Researcher: The site on HxlR, a bacterial transcriptional activator, mixes nonpolar side chains with charged groups and exposed loop backbone. How does a minibinder cover the greasy parts while satisfying the polar ones?

The target is MSGKLPECGVARFLVLLEGPWATLVVRELLHGTLRFSQLREALPGISPHTLTSRLRRFEAFGIVTRAVYAEVPPRVEYTLTPVGERLRPVLEAMAVWASSVPQLAPASAI

The starting binder is SNETRAERRRRIFEKYQAQLRDHQAAFLRNLKENGGGKMTKDQIEDRLDQMHFFVEALIIAALNQAEAEDAAQ

Structure prediction before any mutation:
Amino acid sequence: MSGKLPECGVARFLVLLEGPWATLVVRELLHGTLRFSQLREALPGISPHTLTSRLRRFEAFGIVTRAVYAEVPPRVEYTLTPVGERLRPVLEAMAVWASSVPQLAPASAI
Amino acid sequence: SNETRAERRRRIFEKYQAQLRDHQAAFLRNLKENGGGKMTKDQIEDRLDQMHFFVEALIIAALNQAEAEDAAQ
């Protein structure tokens, strides 16, 4: 009972957050509600196709909601759900661990 | 320094994306030199994608540090 819950939890998070950019999109939304263009500005190099793909998956799994406001043009915003907000300590732990690793040595440094 | 927040963010992404490219190139070079024709295309793509996860953790760490420095101002 004791030793399997963290491993199961990590495996579940990895399935939810697999693929390039997934963790970074969640990270930006932890700062608050954003529009699609604001997410692209915050994540230099992300393609519209990739961002769309990640947001659709997050919506389908219930970690993001998409809100459409009747304006001209319509304003579309993305917000983490309460379930999505629970990823905050997971991302914090990832960052702490990554900061402790002495290198991701550049291959060219060999 | 006189670097804007946007410029610092771009520099962080560029630094770690370059490290990712170097890592992936080294993997592909090693695969070619050591008879990597035994891995399927799907297996190779999975390995390349897994490298993204580690690099993203480093980006998150760097962004967290930058934001903590901004808050300490």
């Amino acid at each position: 009972m004791s030793g399997k819950l963290p491993e199961c939890g990590v495996a579940r998070f990895l399935v939810l957050l697999e693929g390039p950019w997934a963790t970074l999109v969640v990270r930006e939304l932890l700062h608050g509600t954003l529009r699609f263009s604001q997410l692209r500005e915050a994540l230099p190099g992300i393609s519209p196709h990739t961002l769309t793909s990640r947001l659709r998956r997050f919506e389908a799994f219930g970690i993001v909601t998409r809100a459409v406001y009747a304006e001209v043009p319509p304003r579309v915003e993305y917000t983490l759900t309460p379930v999505g907000e629970r990823l905050r300590p997971v991302l914090e732990a990832m960052a702490v661990w990554a900061s402790s690793v002495p290198q991701l040595a550049p291959a060219s440094a060999i | 320094s006189n670097e804007t927040r946007a410029e610092r963010r771009r520099r962080i992404f560029e630094k770690y994306q370059a490290q990712l490219r170097d890592h992936q190139a080294a993997f592909l070079r090693n695969l070619k030199e050591n008879g990597g024709g035994k891995m399927t295309k799907d297996q190779i793509e999975d390995r390349l994608d897994q490298m993204h996860f580690f690099v993203e953790a480093l980006i998150i760490a760097a962004l967290n540090q930058a934001e903590a420095e901004d808050a300490a101002q």

Modeller: We can compare mutants with the template, meaning the best design so far. Structures and effects alike are computed rather than measured, with each verdict resting on how a structure predictor scores the interface.

Researcher: What does R10K+N64E do?

Modeller: Predicted binding is far weaker. In the template, R10 on the first helix only grazes target P44, while N64 on the second hydrogen-bonds to target R27. Glutamate might seem a natural partner for arginine, but the mutant has no reliable pose to show what happens.

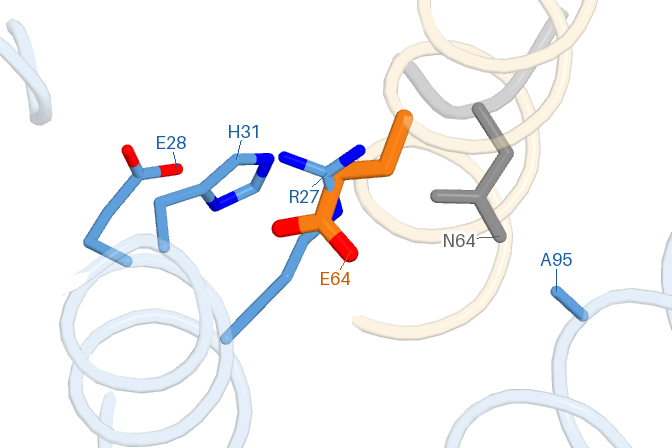
N64E overlaid on the template pose near target R27 and H31, with the old side chain gray, the new one orange and target residues blue. The close-ups each come from a single predicted structure, whose polar contacts are dashed; the text follows the consensus of the predictions, so the two can differ.

Researcher: And N64E+E67Q?

Modeller: That pair is predicted to diminish binding sharply, leaving the placement uncertain. Binder E67, late in the second helix, normally forms a salt bridge with target R27 and a hydrogen bond with target H31; glutamine removes its charge. N64E is suspect in both mutants, though never isolated.

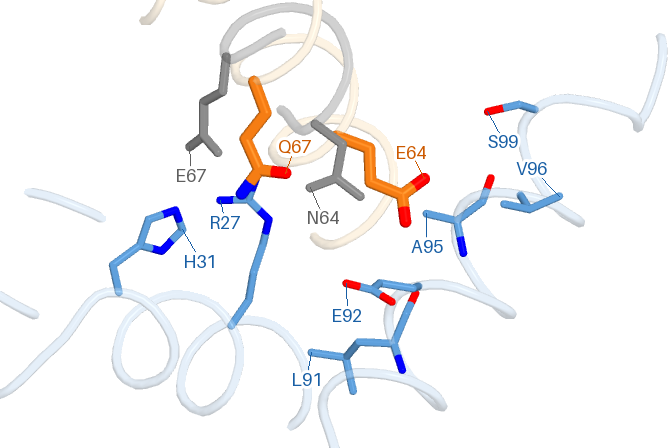
N64E+E67Q overlaid on the template pose near target R27, H31 and A95.

Researcher: What about F53V+E67G?

Modeller: It is far inferior by the score, with no dependable pose. The template's F53, on the second helix, rests against target T23 and M94. Valine has less reach, while glycine gives up the salt bridge and tends to loosen helices, so either could be responsible.

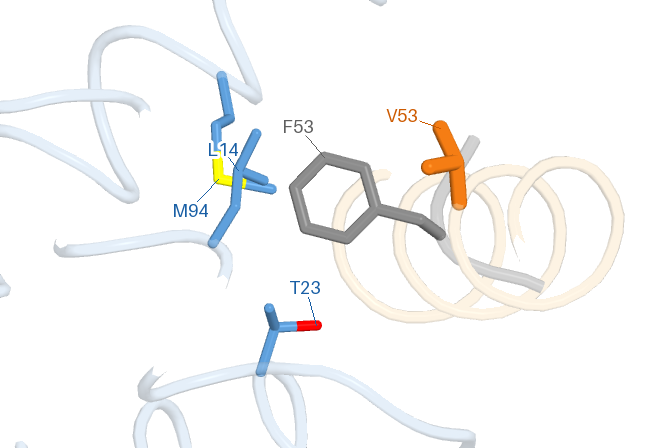
F53V superimposed on the template pose beside target L14, T23 and M94.

Researcher: How does R9K+I60L fare?

Modeller: Predicted binding is much weaker. Binder R9, on the first helix, pairs with target E28 and hydrogen-bonds to the target's A42 backbone. I60, on the second, nestles among target L24, R27 and L91. Charge and hydrophobicity are preserved, so shape may matter, but the mutant cannot be placed reliably.

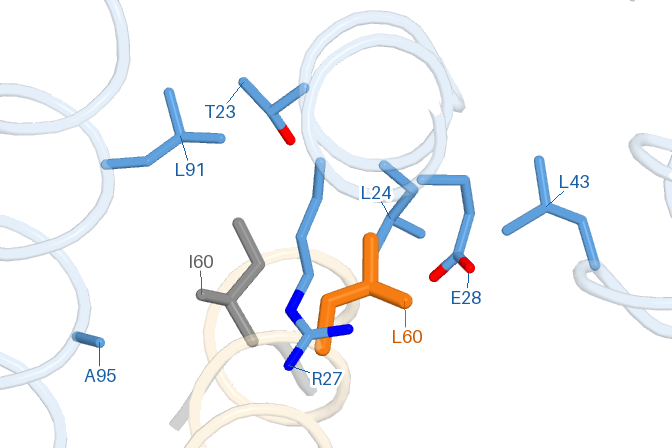
I60L superimposed on the template pose among target L24, R27 and L91.

Researcher: What happens with F53V+L58F?

Modeller: By the score it is greatly inferior, and its docking is unresolved. Besides removing the ring at binder position 53, it enlarges L58, which lies against target A98 and L104. Extra bulk further along this helix apparently does not make up for the missing ring.

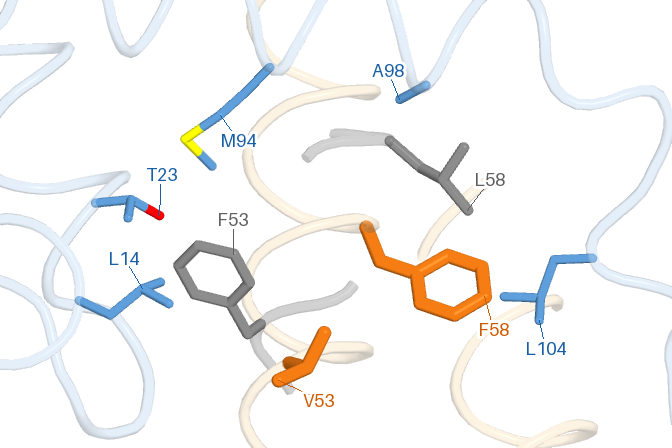
F53V+L58F laid over the template pose near target T23, M94, A98 and L104.

Researcher: And F54I+I60A?

Modeller: Predicted binding drops steeply, and no trustworthy pose emerges. The template's F54 meets target W97 and L104. Both changes shrink nonpolar side chains, and alanine plausibly leaves a gap beside target L24 and L91.

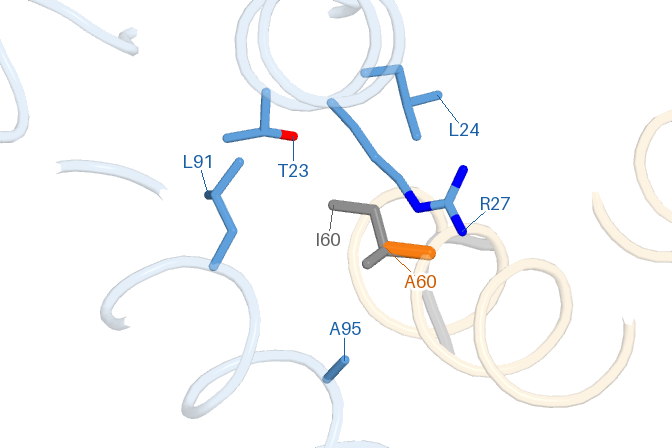
I60A with target L24, R27 and L91.

Researcher: What of Q17Y+E56V?

Modeller: This is predicted to diminish binding severely. Binder Q17, on the first helix, hydrogen-bonds to the target's P44 backbone; E56, on the second, bonds to the target's W21 backbone and T23. Valine's side chain cannot make such bonds, a possible cause, although the new contacts are uncertain.

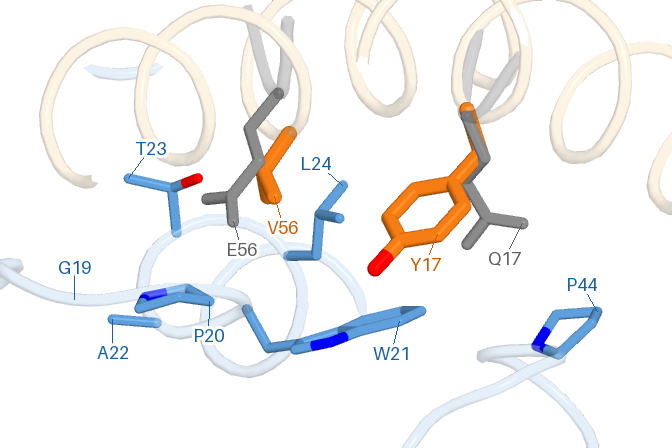
Q17Y+E56V laid over the template pose near target W21, T23 and P44.

Researcher: How about F54M+V55Y?

Modeller: Predicted binding is stronger, and this mutant replaces the start as the template. Binder V55 has no consistent contact, whereas tyrosine reaches target P106. M54 keeps target L104 but loses W97, and binder F13 leaves target W21. Aromatic rings sit well against proline, which may explain the gain, though the two changes are not separated.

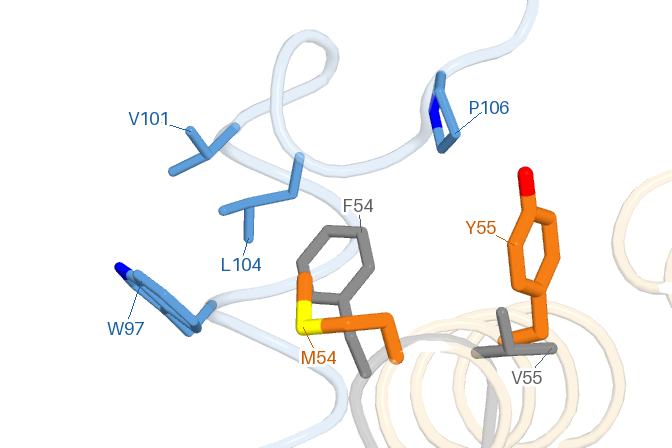
F54M+V55Y with target W97, L104 and P106.

Researcher: What does Q19I+Y55R give?

Modeller: It is inferior by the score. I19, on the first helix, gains a contact with target P106, but R55 gives up that proline and merely brushes target W21 and L24. Binder Q17 also loses its backbone hydrogen bond. Those losses may outweigh both the new contact and binder F13's return to target W21.

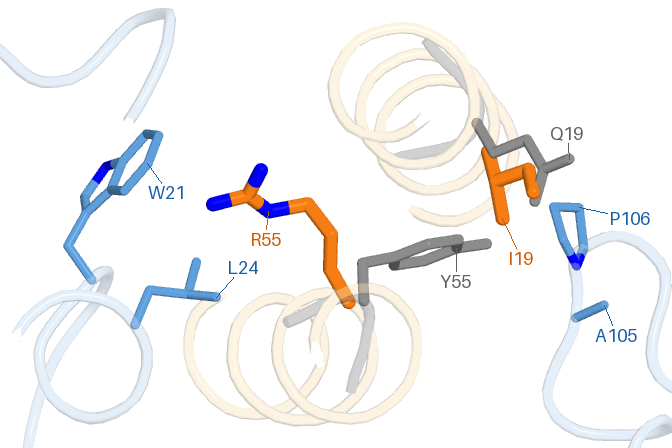
Q19I+Y55R with target W21, L24 and P106.

Researcher: And H52Q+N64A?

Modeller: Predicted binding weakens. Binder H52, on the second helix, touches target P20 and W21, while glutamine retains only P20. Alanine forfeits the hydrogen bond to target R27, and several packing contacts elsewhere slip. Either end of this helical stretch could account for the decline.

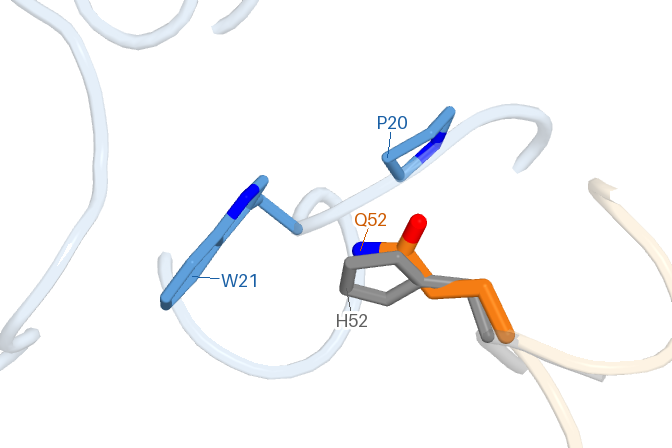
H52Q beside target P20 and W21.

Researcher: What about H23N+E67R?

Modeller: The pair is predicted to diminish binding. Binder position 23, on the first helix, loses contact with target P106. R67 still leans on target H31, but the hydrogen bond and salt bridge are gone. A positive charge near target R27 is probably unfavorable.

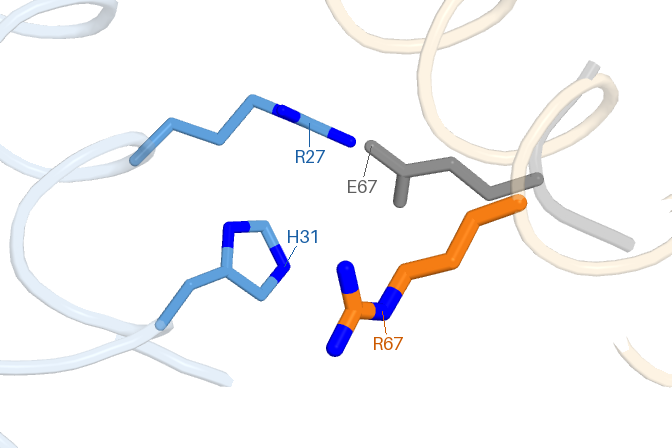
E67R beside target R27 and H31.

Researcher: And D22Q+H23N?

Modeller: Predicted binding is essentially unchanged, so the template stays. Binder Q22 gains a contact with target P106, and this time N23 keeps one. H23N is tolerated here, which points toward E67R as the previous mutant's liability.

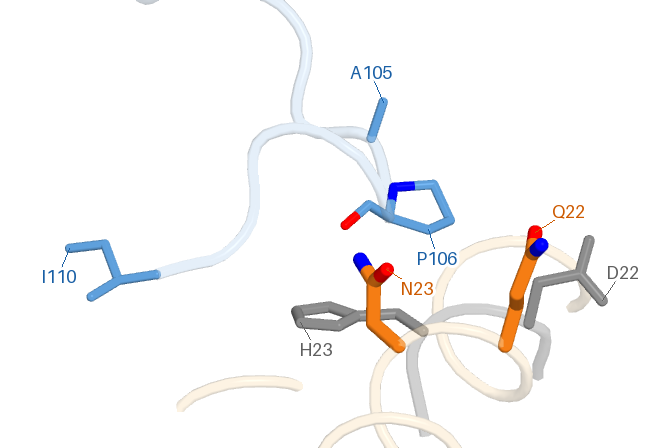
D22Q+H23N near target A105, P106 and I110.

Researcher: How does M54F+E56D compare?

Modeller: It is predicted to boost binding and becomes the template, carrying Y55 along. The restored F54 lies against target A98 and V101, whereas methionine meets target L104. D56 keeps the target's W21 backbone bond and L24 contact, while dropping the T23 bond and W21 packing. A shorter acid may fit this loop more comfortably, but the ring could also contribute.

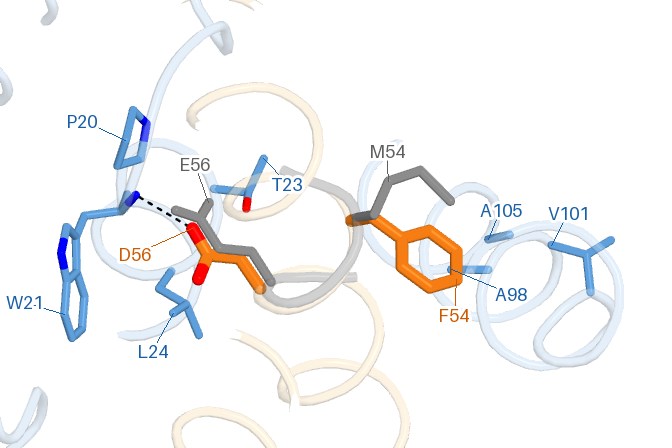
M54F+E56D with target W21, L24, A98 and V101.

Researcher: What happens with H52M+D56M?

Modeller: Predicted binding is far weaker. Both methionines touch target P20, and M56 also meets target L24, but the hydrogen bonds from binder H52 and D56 to target W21 vanish. Binder D49 and F53 also lose target P20 and T23, respectively. Nonpolar contact seems a poor substitute for polar pairing here.

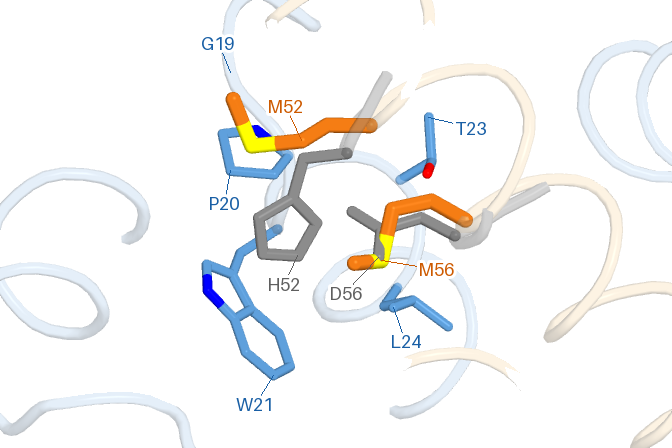
H52M+D56M beside target P20, W21 and L24.

Researcher: And A26K+R47T?

Modeller: That mutant is far inferior by the score and has no credible pose. Neither A26, on the binder's first helix, nor R47, on its second, steadily touches the target, so contacts do not explain this. An effect on the binder's own fold is possible.

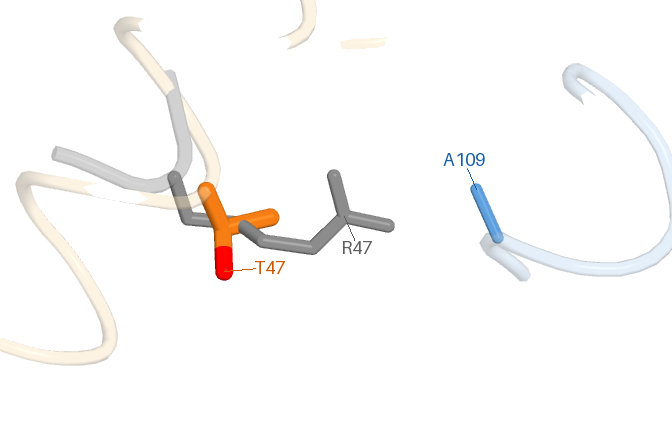
R47T overlaid on the template pose with target A109.

Researcher: What does H23Q+D56E do?

Modeller: It makes predicted binding weaker. Binder position 23 trades target I110 for P106. E56 keeps the backbone bond, adding one to target T23 and packing against target P20 and W21, so more contacts need not mean a better design. This fits a preference for aspartate, although H23Q clouds the comparison.

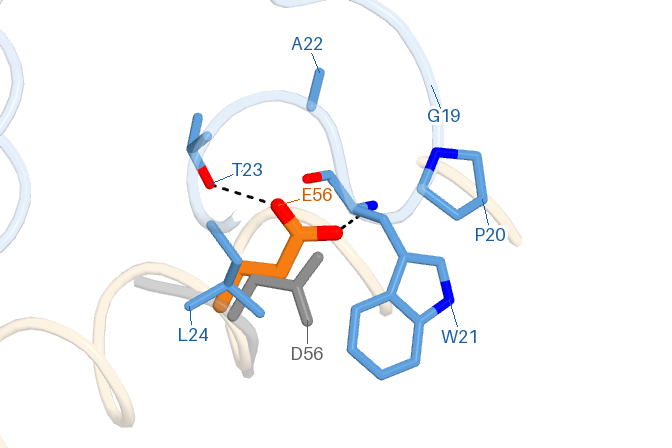
D56E beside target P20, W21, T23 and L24.

Researcher: Which design is best overall?

Modeller: The starting binder with V55Y+E56D, position 54 having returned to phenylalanine. Its predicted binding is far stronger than the start's, and its interface is modelled with confidence.

Its sequence is SNETRAERRRRIFEKYQAQLRDHQAAFLRNLKENGGGKMTKDQIEDRLDQMHFFYDALIIAALNQAEAEDAAQ

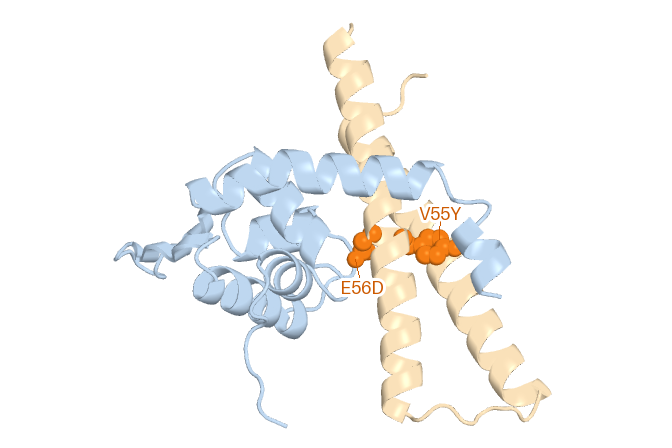
The final complex, with the target pale blue, the binder pale orange and the V55Y+E56D side chains as orange spheres.

Researcher: So what does this target want from a binder?

Modeller: The predictions favor a nonpolar helical face with polar anchors at both ends, though paired changes make individual preferences inferences. In the middle, keep binder F53 aromatic against target T23 and M94, and I60 branched against target L24 and R27. Binder F54 and L58 cover target A98. Tyrosine is favored at binder position 55, although it has no steady contact in the final model.

At the target's P20 and W21 loop, the preference is for hydrogen bonding from binder H52 and a short acid at 56. At target R27, it is for the binder's neutral amide N64 and acidic E67. From the first helix, R9 pairs with target E28, F13 covers target L24, L43 and P44, and Q17 bonds to the target's P44 backbone.

Avoid shrinking the central nonpolar residues, making the polar anchors greasy or reversing the charge at binder position 67. Do not assume that positions outside the interface are free to vary.